# Fitting a nanobody to the helices of an HPt domain

A proline, a residue seldom found within helices, sits in the helical site examined here, among nonpolar and charged neighbours. The target is an HPt domain-containing protein from Mucispirillum, possibly just one domain of it, and the binder is a nanobody. All structures and binding outcomes are computational estimates, and none has been measured.

Target sequence: MKVDMETLAKSTGISNIEQLKGFVNDFFTICSKDLARIPQVIEKGDNEALIRHSHNIYGAAYRLRLEDIKQAAACLVRAANNMETEKYDKLYDELAEVFTTSSLDYKETA

Starting nanobody: QVQLQESGGGLVQAGGSLRLSCAASGSVTSNNLRGWYRQAPGKQREFVAISFLEVENEAGSVKGRFTISRDNAKNTVYLQMNSLEPEDTAVYYCNVILRGRRYWGQGTQVTVSA

Folding the sequences together gives this model.
């Protein structure tokens, strides 16, 4: 997704652009660790950890109005809550793609 | 179009080391999420390691022995495998996520003898 700081400042109510950049940097740094842990928790069948990691990404993306990441994370959270294990790999791959491409767009435009 | 080329597999004695390489070309860039999985005979494919952005993570069973790394200039990811055990014997596959889909290499055989 595009990560446009002016749009995010309006939607979050954070008018200090440098502070907002700090929050977005922290989001990508912290939540990438959650994203990296998901493949093994899926493989081990640790559904509680899957919910925890995917929900962390969802909640942080929600607070920063990162809508495409939020939506992809929400899909994985919902599948995990419903124990729809056959959907986990595809939903993870979709979340990982939108997360990675959004991080690169942010770094190129920030 | 996605092209992944694994190399560096082979036969090694227990306690030895190998370094696997996965060069990518086509639409794959150094920015795509890359990983290693392995499959032993008669077993399901299992997660080994993942690298994307500035993050690396290895499976608990290989943590401390295996390290994923990358060379962005060569569009290549590596798996450094130390303290190899016979249980590490498998075909090792690299993979990439591109446009929401996962693509796999052909695999490279690693055989660890007692």
């Amino acid at each position: 997704m595009k990560v446009d700081m002016e749009t995010l400042a309006k939607s979050t109510g954070i008018s200090n652009i440098e502070q907002l950049k700090g929050f977005v940097n922290d989001f990508f740094t912290i939540c990438s660790k959650d994203l990296a842990r998901i493949p093994q928790v899926i493989e081990k069948g640790d559904n509680e950890a899957l919910i925890r990691h995917s929900h962390n990404i969802y909640g942080a993306a929600y607070r920063l109005r990162l809508e495409d990441i939020k939506q992809a994370a929400a899909c994985l959270v919902r599948a995990a809550n419903n124990m729809e294990t056959e959907k986990y790999d595809k939903l993870y791959d979709e979340l990982a793609e939108v997360f990675t491409t959004s991080s690169l767009d942010y770094k190129e435009t920030a | 179009q996605v092209q992944l080329q694994e190399s560096g597999g082979g036969l090694v004695q227990a306690g030895g080391s190998l370094r696997l390489s996965c060069a990518a070309s086509g639409s794959v860039t150094s920015n795509n999420l890359r990983g290693w999985y392995r499959q032993a005979p008669g077993k399901q494919r299992e997660f080994v390691a993942i690298s994307f952005l500035e993050v690396e993570n290895e499976a608990g069973s290989v943590k401390g022995r295996f390290t994923i790394s990358r060379d962005n200039a060569k569009n290549t990811v590596y798996l450094q495998m130390n303290s190899l055990e016979p249980e590490d014997t498998a075909v090792y596959y690299c993979n990439v996520i591109l446009r929401g889909r996962r693509y796999w290499g052909q695999g490279t055989q690693v055989t660890v003898s007692a």

Numbering runs sequentially along each chain and follows no antibody scheme. Each design makes two substitutions in the working design, the best so far, so an outcome belongs to the pair. The starting nanobody is the first working design.

## Design 1

With Ile50Asp and Asn57Phe, both in CDR2, predicted affinity falls sharply. Ile50 and Asn57 originally rest on the target's Ala36, and Asn57 hydrogen-bonds to its backbone. The variant has no reliable pose, possibly because aspartate places a charge against a nonpolar surface.

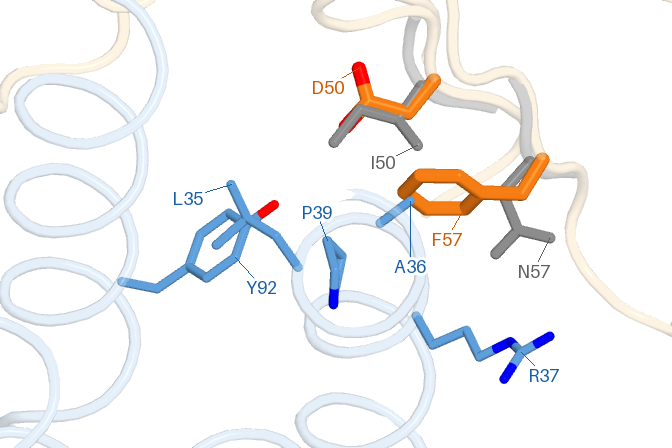
Ile50Asp and Asn57Phe overlaid on the earlier pose near target Ala36, Arg37 and Pro39, with old side chains gray, new ones orange and target residues blue. Throughout, dashed lines are the polar contacts of just the one model drawn; some don't hold up in repeat predictions, and the text doesn't count them.

## Design 2

Glu58Asp in CDR2 and Arg102Tyr in CDR3 bring a steep fall in predicted affinity. Glu58 only grazes the target's Gln40, whereas Arg102 forms a salt bridge with its Asp93. Neutral tyrosine cannot replace that charge, which may be why no convincing complex emerges.

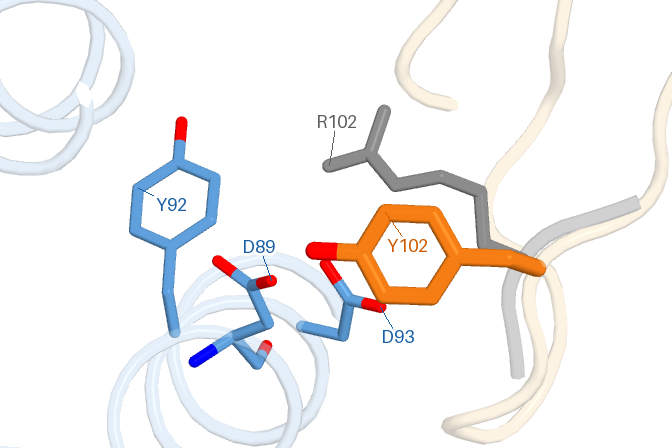
Arg102Tyr overlaid on the earlier pose beside target Asp89, Tyr92 and Asp93.

## Design 3

Asn31Thr in CDR1 and Asn57Thr lower predicted affinity. The pose shifts, and residue 31 moves from the target's Leu104 to its Thr100. Thr57 gives up the hydrogen bond to target Ala36 and merely brushes Arg37, while framework Phe47 loses its bond to target Glu43. The new packing apparently fails to repay these losses.

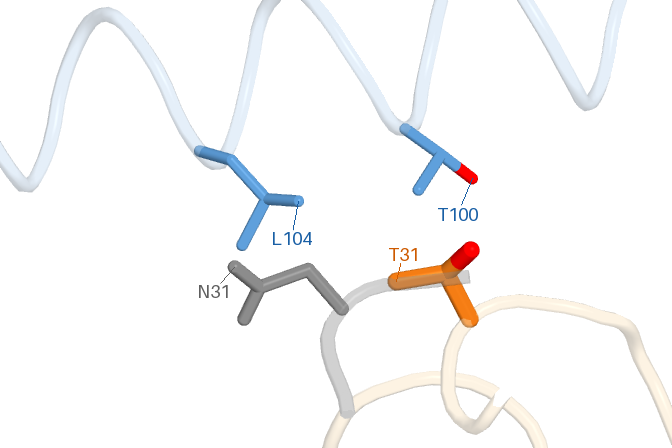
Asn31Thr with target Thr100 and Leu104.

## Design 4

When Asn32Gln in CDR1 joins Leu98Ala in CDR3, predicted affinity rises, and this becomes the working design. Both old residues hardly reach the target's Glu97; Gln32 has no stable contact, and Ala98 just skims target Asp93.

The gain may instead come from a shift in pose. The binder's Leu33 now meets target Pro39, and its Tyr37 meets target Glu43. Framework Glu46 no longer lies near Glu43, plausibly easing repulsion between two negative charges.

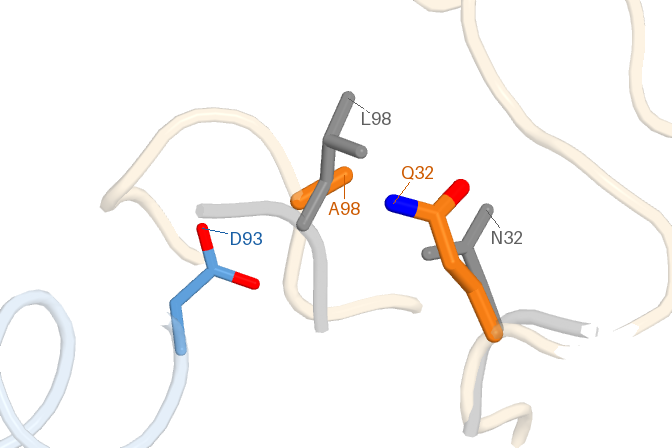
Leu98Ala and Asn32Gln with target Asp93, the old binder overlaid on the new pose.

## Design 5

Phe52His in CDR2 and Arg102Lys send predicted affinity far down. Phe52 covers the target's Ser32, Leu35 and Ala36, while Arg102 now bridges to its Asp89 and hydrogen-bonds to the Pro39 backbone. The variant's placement is uncertain. Histidine may be too polar here, and lysine keeps the charge but lacks arginine's broad array of hydrogen-bond donors.

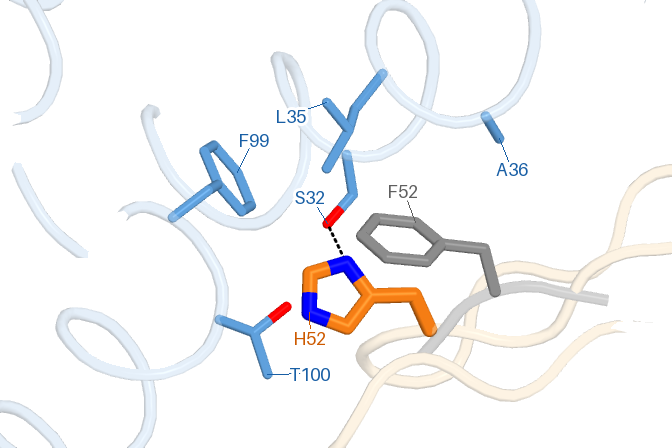
Phe52His with target Ser32, Leu35, Ala36 and Phe99.

## Design 6

Under Asn57Trp and the CDR3 substitution Arg99Tyr, predicted affinity falls. Trp57 lies against the target's Arg37 and Gln40, where asparagine only brushed Arg37, and residue 99 keeps its backbone hydrogen bond to target Asp93. These contacts do not explain the loss.

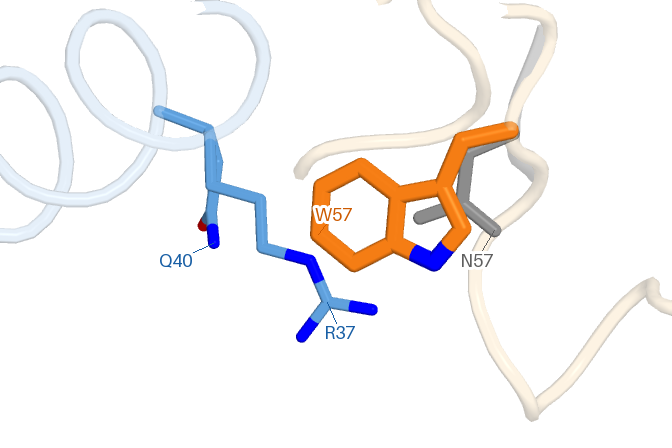
Asn57Trp with target Arg37 and Gln40.

## Design 7

Val55Pro in CDR2 and Gly100Phe in CDR3 cause a large fall in predicted affinity. Val55 sits on the target's Ser32, Lys33 and Ala36, and the backbone of Gly100 bonds to its Asp93. The variant finds no dependable pose; proline may distort one loop, or phenylalanine may crowd the other.

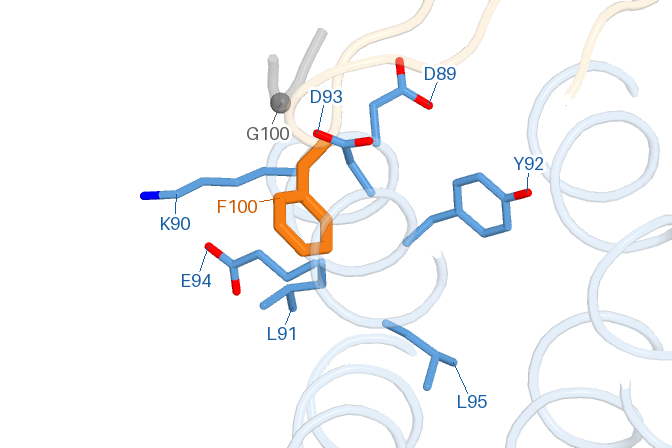
Gly100Phe overlaid on the earlier pose beside target residues Asp89 through Leu95.

## Design 8

With Asn31Ile and Asn57Asp, predicted affinity drops steeply. Residue 31 loses its hold on the target's Thr100, and Asp57 stays at the fringe of target Arg37 despite their opposite charges. As the pose shifts, the binder's Leu33 leaves Pro39 and its Val55 leaves Lys33 and Ala36. New hydrogen bonds elsewhere seem insufficient compensation.

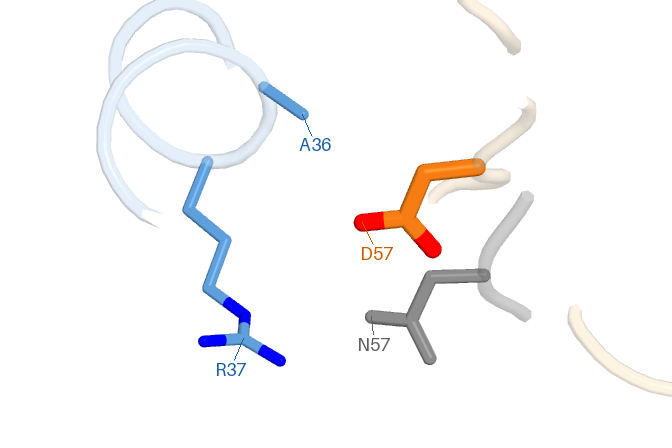
Asn57Asp with target Ala36 and Arg37.

## Design 9

Leu33Val in CDR1 and Asn57Tyr raise predicted affinity, giving a new working design. Leucine touches the target's Ala36 and Pro39; the shorter valine touches Pro39 and Tyr92, and the binder's Ile50 gains contact with Ala36 and Pro39. The smaller side chain may let its neighbour settle in.

Tyr57 also rests against target Arg37, which asparagine scarcely reached. Aromatic rings pair well with arginine, though the losing designs with phenylalanine and tryptophan here suggest that a ring alone is not enough.

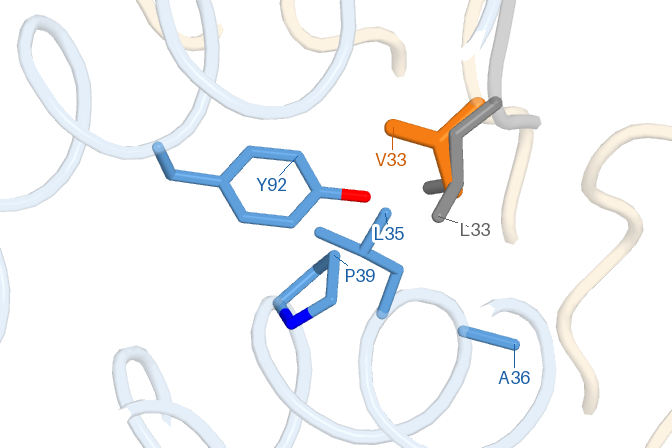
Leu33Val with target Leu35, Ala36, Pro39 and Tyr92.

## Design 10

Phe52Tyr and Ala98Asn make predicted affinity fall heavily. Phe52 nestles among the target's Leu35, Ala36, Ala96 and Phe99, while Ala98 is peripheral. No trustworthy pose remains, perhaps because this nonpolar patch offers tyrosine's hydroxyl neither room nor a partner.

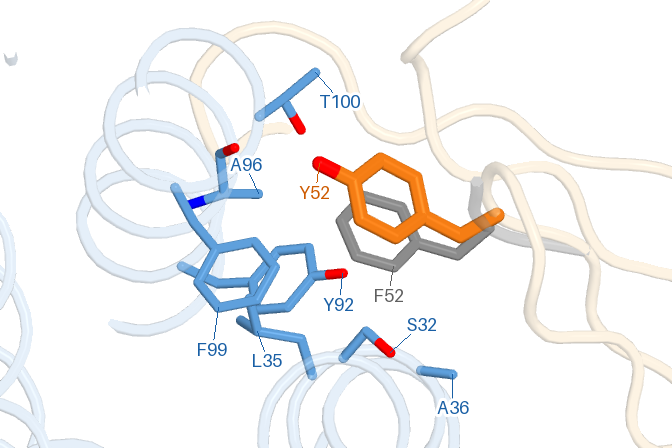
Phe52Tyr overlaid on the earlier pose among target Leu35, Ala36, Ala96 and Phe99.

## Design 11

For Phe52Asn with Ile97Thr in CDR3, the fall in predicted affinity is large. Phe52 occupies the nonpolar patch, and Ile97 lies on the target's Pro39, Tyr92 and Asp93. Both become smaller and more polar, probably weakening hydrophobic packing, and the binder cannot be placed reliably.

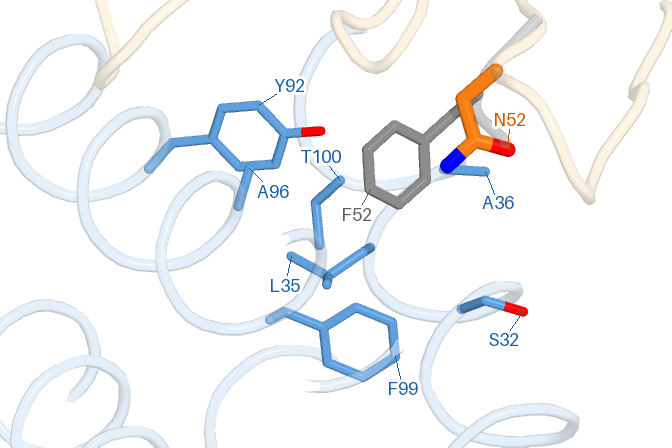
Phe52Asn overlaid on the earlier pose near target Leu35, Ala36, Ala96 and Phe99.

## Design 12

Asn31Leu and Arg102Gly cut predicted affinity sharply. Asn31 contacts the target's Thr100, and Arg102 links its Asp89 and Pro39 backbone. Glycine has no side chain to make either link, a likely reason the modelled complex becomes uncertain.

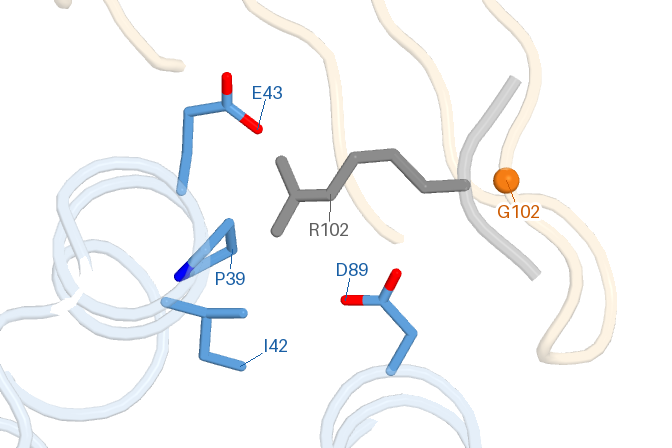
Arg102Gly overlaid on the earlier pose near target Pro39, Glu43 and Asp89.

## Design 13

After Val55Ala and Arg99Leu, predicted affinity falls. Alanine keeps contact with the target's Ser32 but loses Lys33 and Ala36, and the backbone bond of residue 99 moves from target Asp93 to Glu97. The shifted pose also takes the binder's Val33 off Pro39 and Tyr92. Thinner packing may account for the decline.

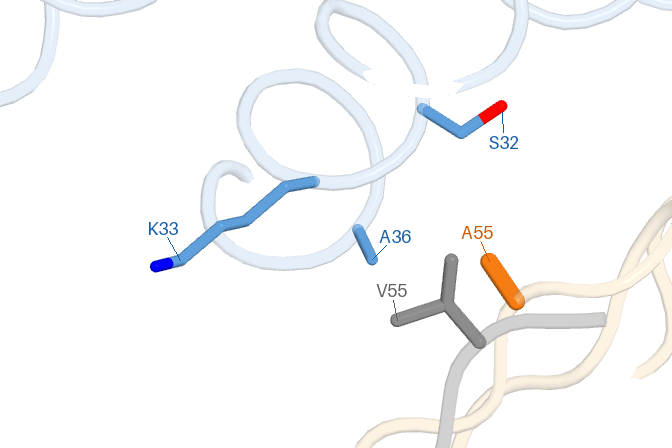
Val55Ala with target Ser32, Lys33 and Ala36.

## Design 14

Asn31Met with Ala98Lys produces a marked, large fall in predicted affinity. Met31 meets the target's Thr100 as asparagine does, and Lys98, like alanine, hardly reaches its Asp93. The unchanged contacts leave the result unexplained.

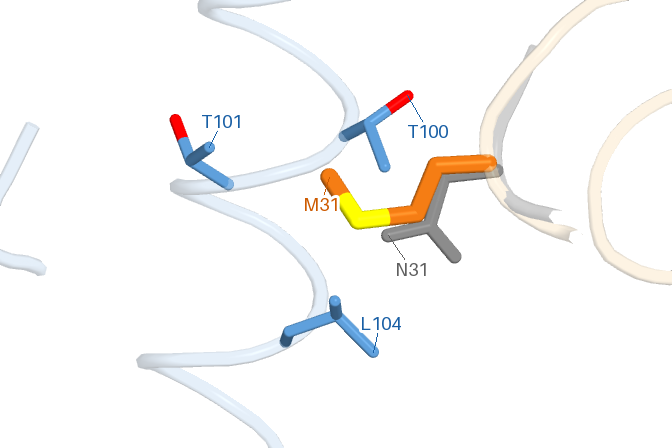
Asn31Met with target Thr100, Thr101 and Leu104.

## Design 15

With Phe52Leu and Arg102Glu, predicted affinity plunges. No credible pose is found. Leucine preserves the nonpolar character of residue 52, but glutamate reverses the charge that paired with the target's Asp89, making repulsion the likelier cause.

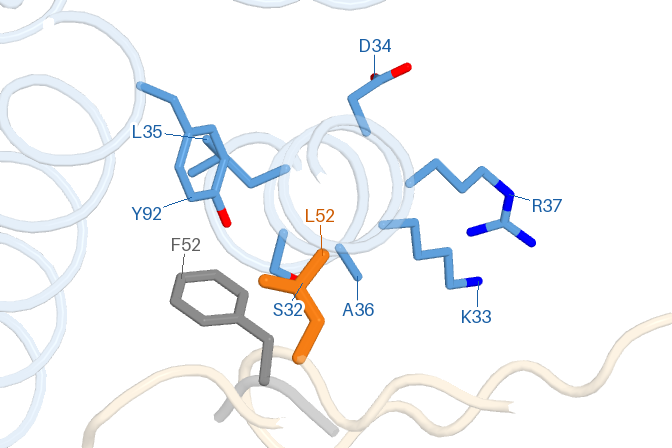
Phe52Leu overlaid on the earlier pose near target Ser32, Leu35, Ala36 and Tyr92.

## Design 16

Tyr57Arg and Gly100Lys lower predicted affinity greatly. The first puts a positive charge where tyrosine lay on the target's Arg37; the second adds a long side chain where the binder's backbone bonded to target Asp93. Repulsion or crowding could explain why the pose is unresolved.

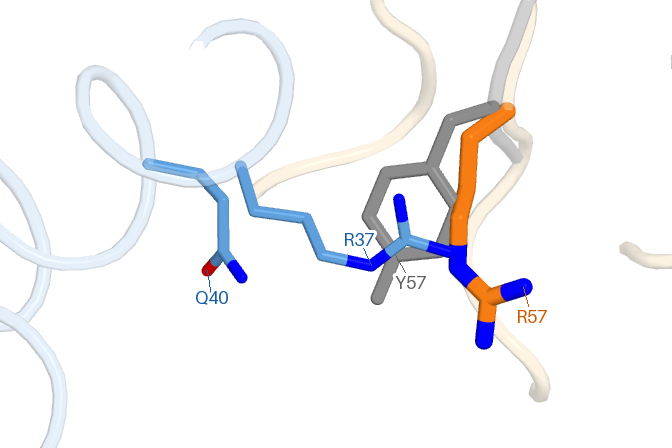
Tyr57Arg overlaid on the earlier pose beside target Arg37 and Gln40.

## Design 17

Val33Ile and Arg99Pro lead to a severe fall in predicted affinity. In a shifted pose, residue 33 trades the target's Pro39 and Tyr92 for its Ala96 and Thr100. Pro99 touches target Glu97, but the backbone bond to Asp93 is gone. Proline's rigid ring may reshape CDR3 unfavourably.

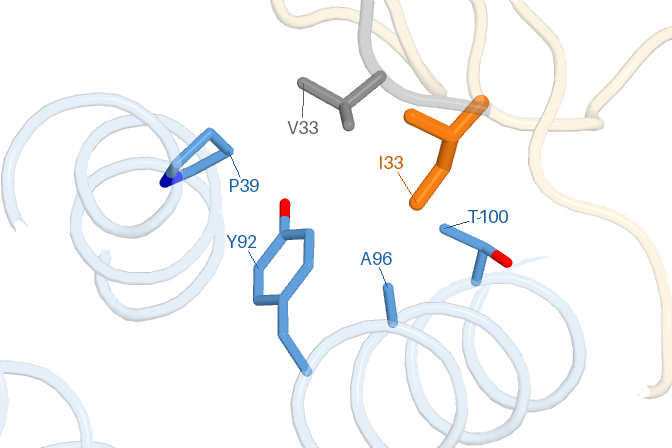
Val33Ile with target Pro39, Tyr92, Ala96 and Thr100.

## Design 18

With Phe52Val and Gly100Ser, predicted affinity rises, and both substitutions are kept. Val52 retains the target's Leu35 and Ala36, gains Ser32 and releases Ala96 and Phe99. Ser100 rests on target Glu94, replacing glycine's backbone bond to Asp93.

The pose shifts, taking the binder's Val33 off Pro39 and Tyr92. In exchange, Asn31 bonds to the backbone of target Thr100 and reaches Leu104, and the Phe47 backbone bonds to target Glu43. A compact nonpolar residue at 52 may permit this seating.

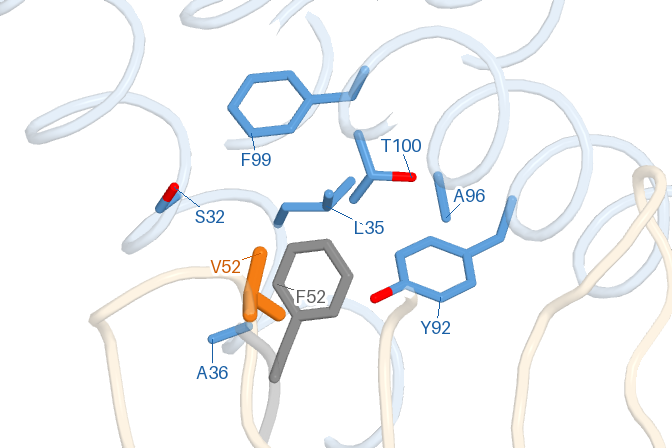
Phe52Val with target Ser32, Leu35, Ala36, Ala96 and Phe99.

## What the target wants

Design 18 is the best overall, with a confidently modelled interface and predicted affinity far above the start. It carries Asn32Gln, Leu33Val, Phe52Val, Asn57Tyr, Leu98Ala and Gly100Ser.

Final nanobody: QVQLQESGGGLVQAGGSLRLSCAASGSVTSNQVRGWYRQAPGKQREFVAISVLEVEYEAGSVKGRFTISRDNAKNTVYLQMNSLEPEDTAVYYCNVIARSRRYWGQGTQVTVSA

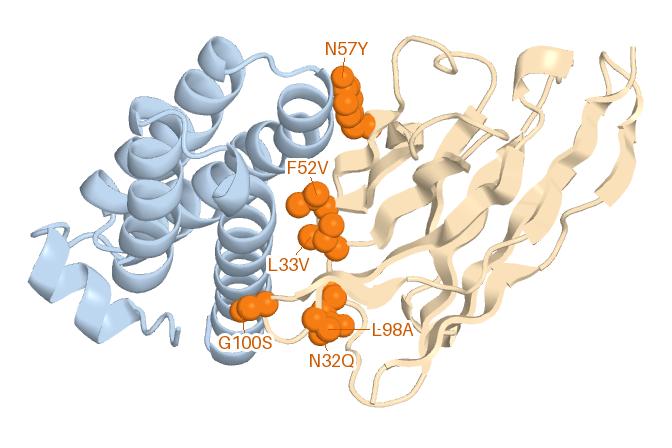
The final complex, with the target pale blue, the binder pale orange and side chains that differ from the start as orange spheres.

The predictions favor a nonpolar centre. The binder's Ile50, Val52 and Val55 cover the target's stretch from Ser32 to Pro39, Leu53 meets its Phe28 and Phe99, and Ile97 lies on its Tyr92 and Ala96.

Around this centre, they favor binder residues able to hydrogen-bond. Arg102 forms salt bridges with target Asp89 and Asp93, Asn31 bonds to the target's Thr100 backbone, and Tyr57 lies on target Arg37 while bonding to Gln40. The backbone of Arg99 engages target Glu97, and small residues suit binder positions 98 and 100.

Although no substitution was tested alone, the predictions argue against replacing Arg102 or Asn31, placing polar groups at 50, 52 or 97, charging position 57, adding bulk at 100, or introducing proline at 55 or 99.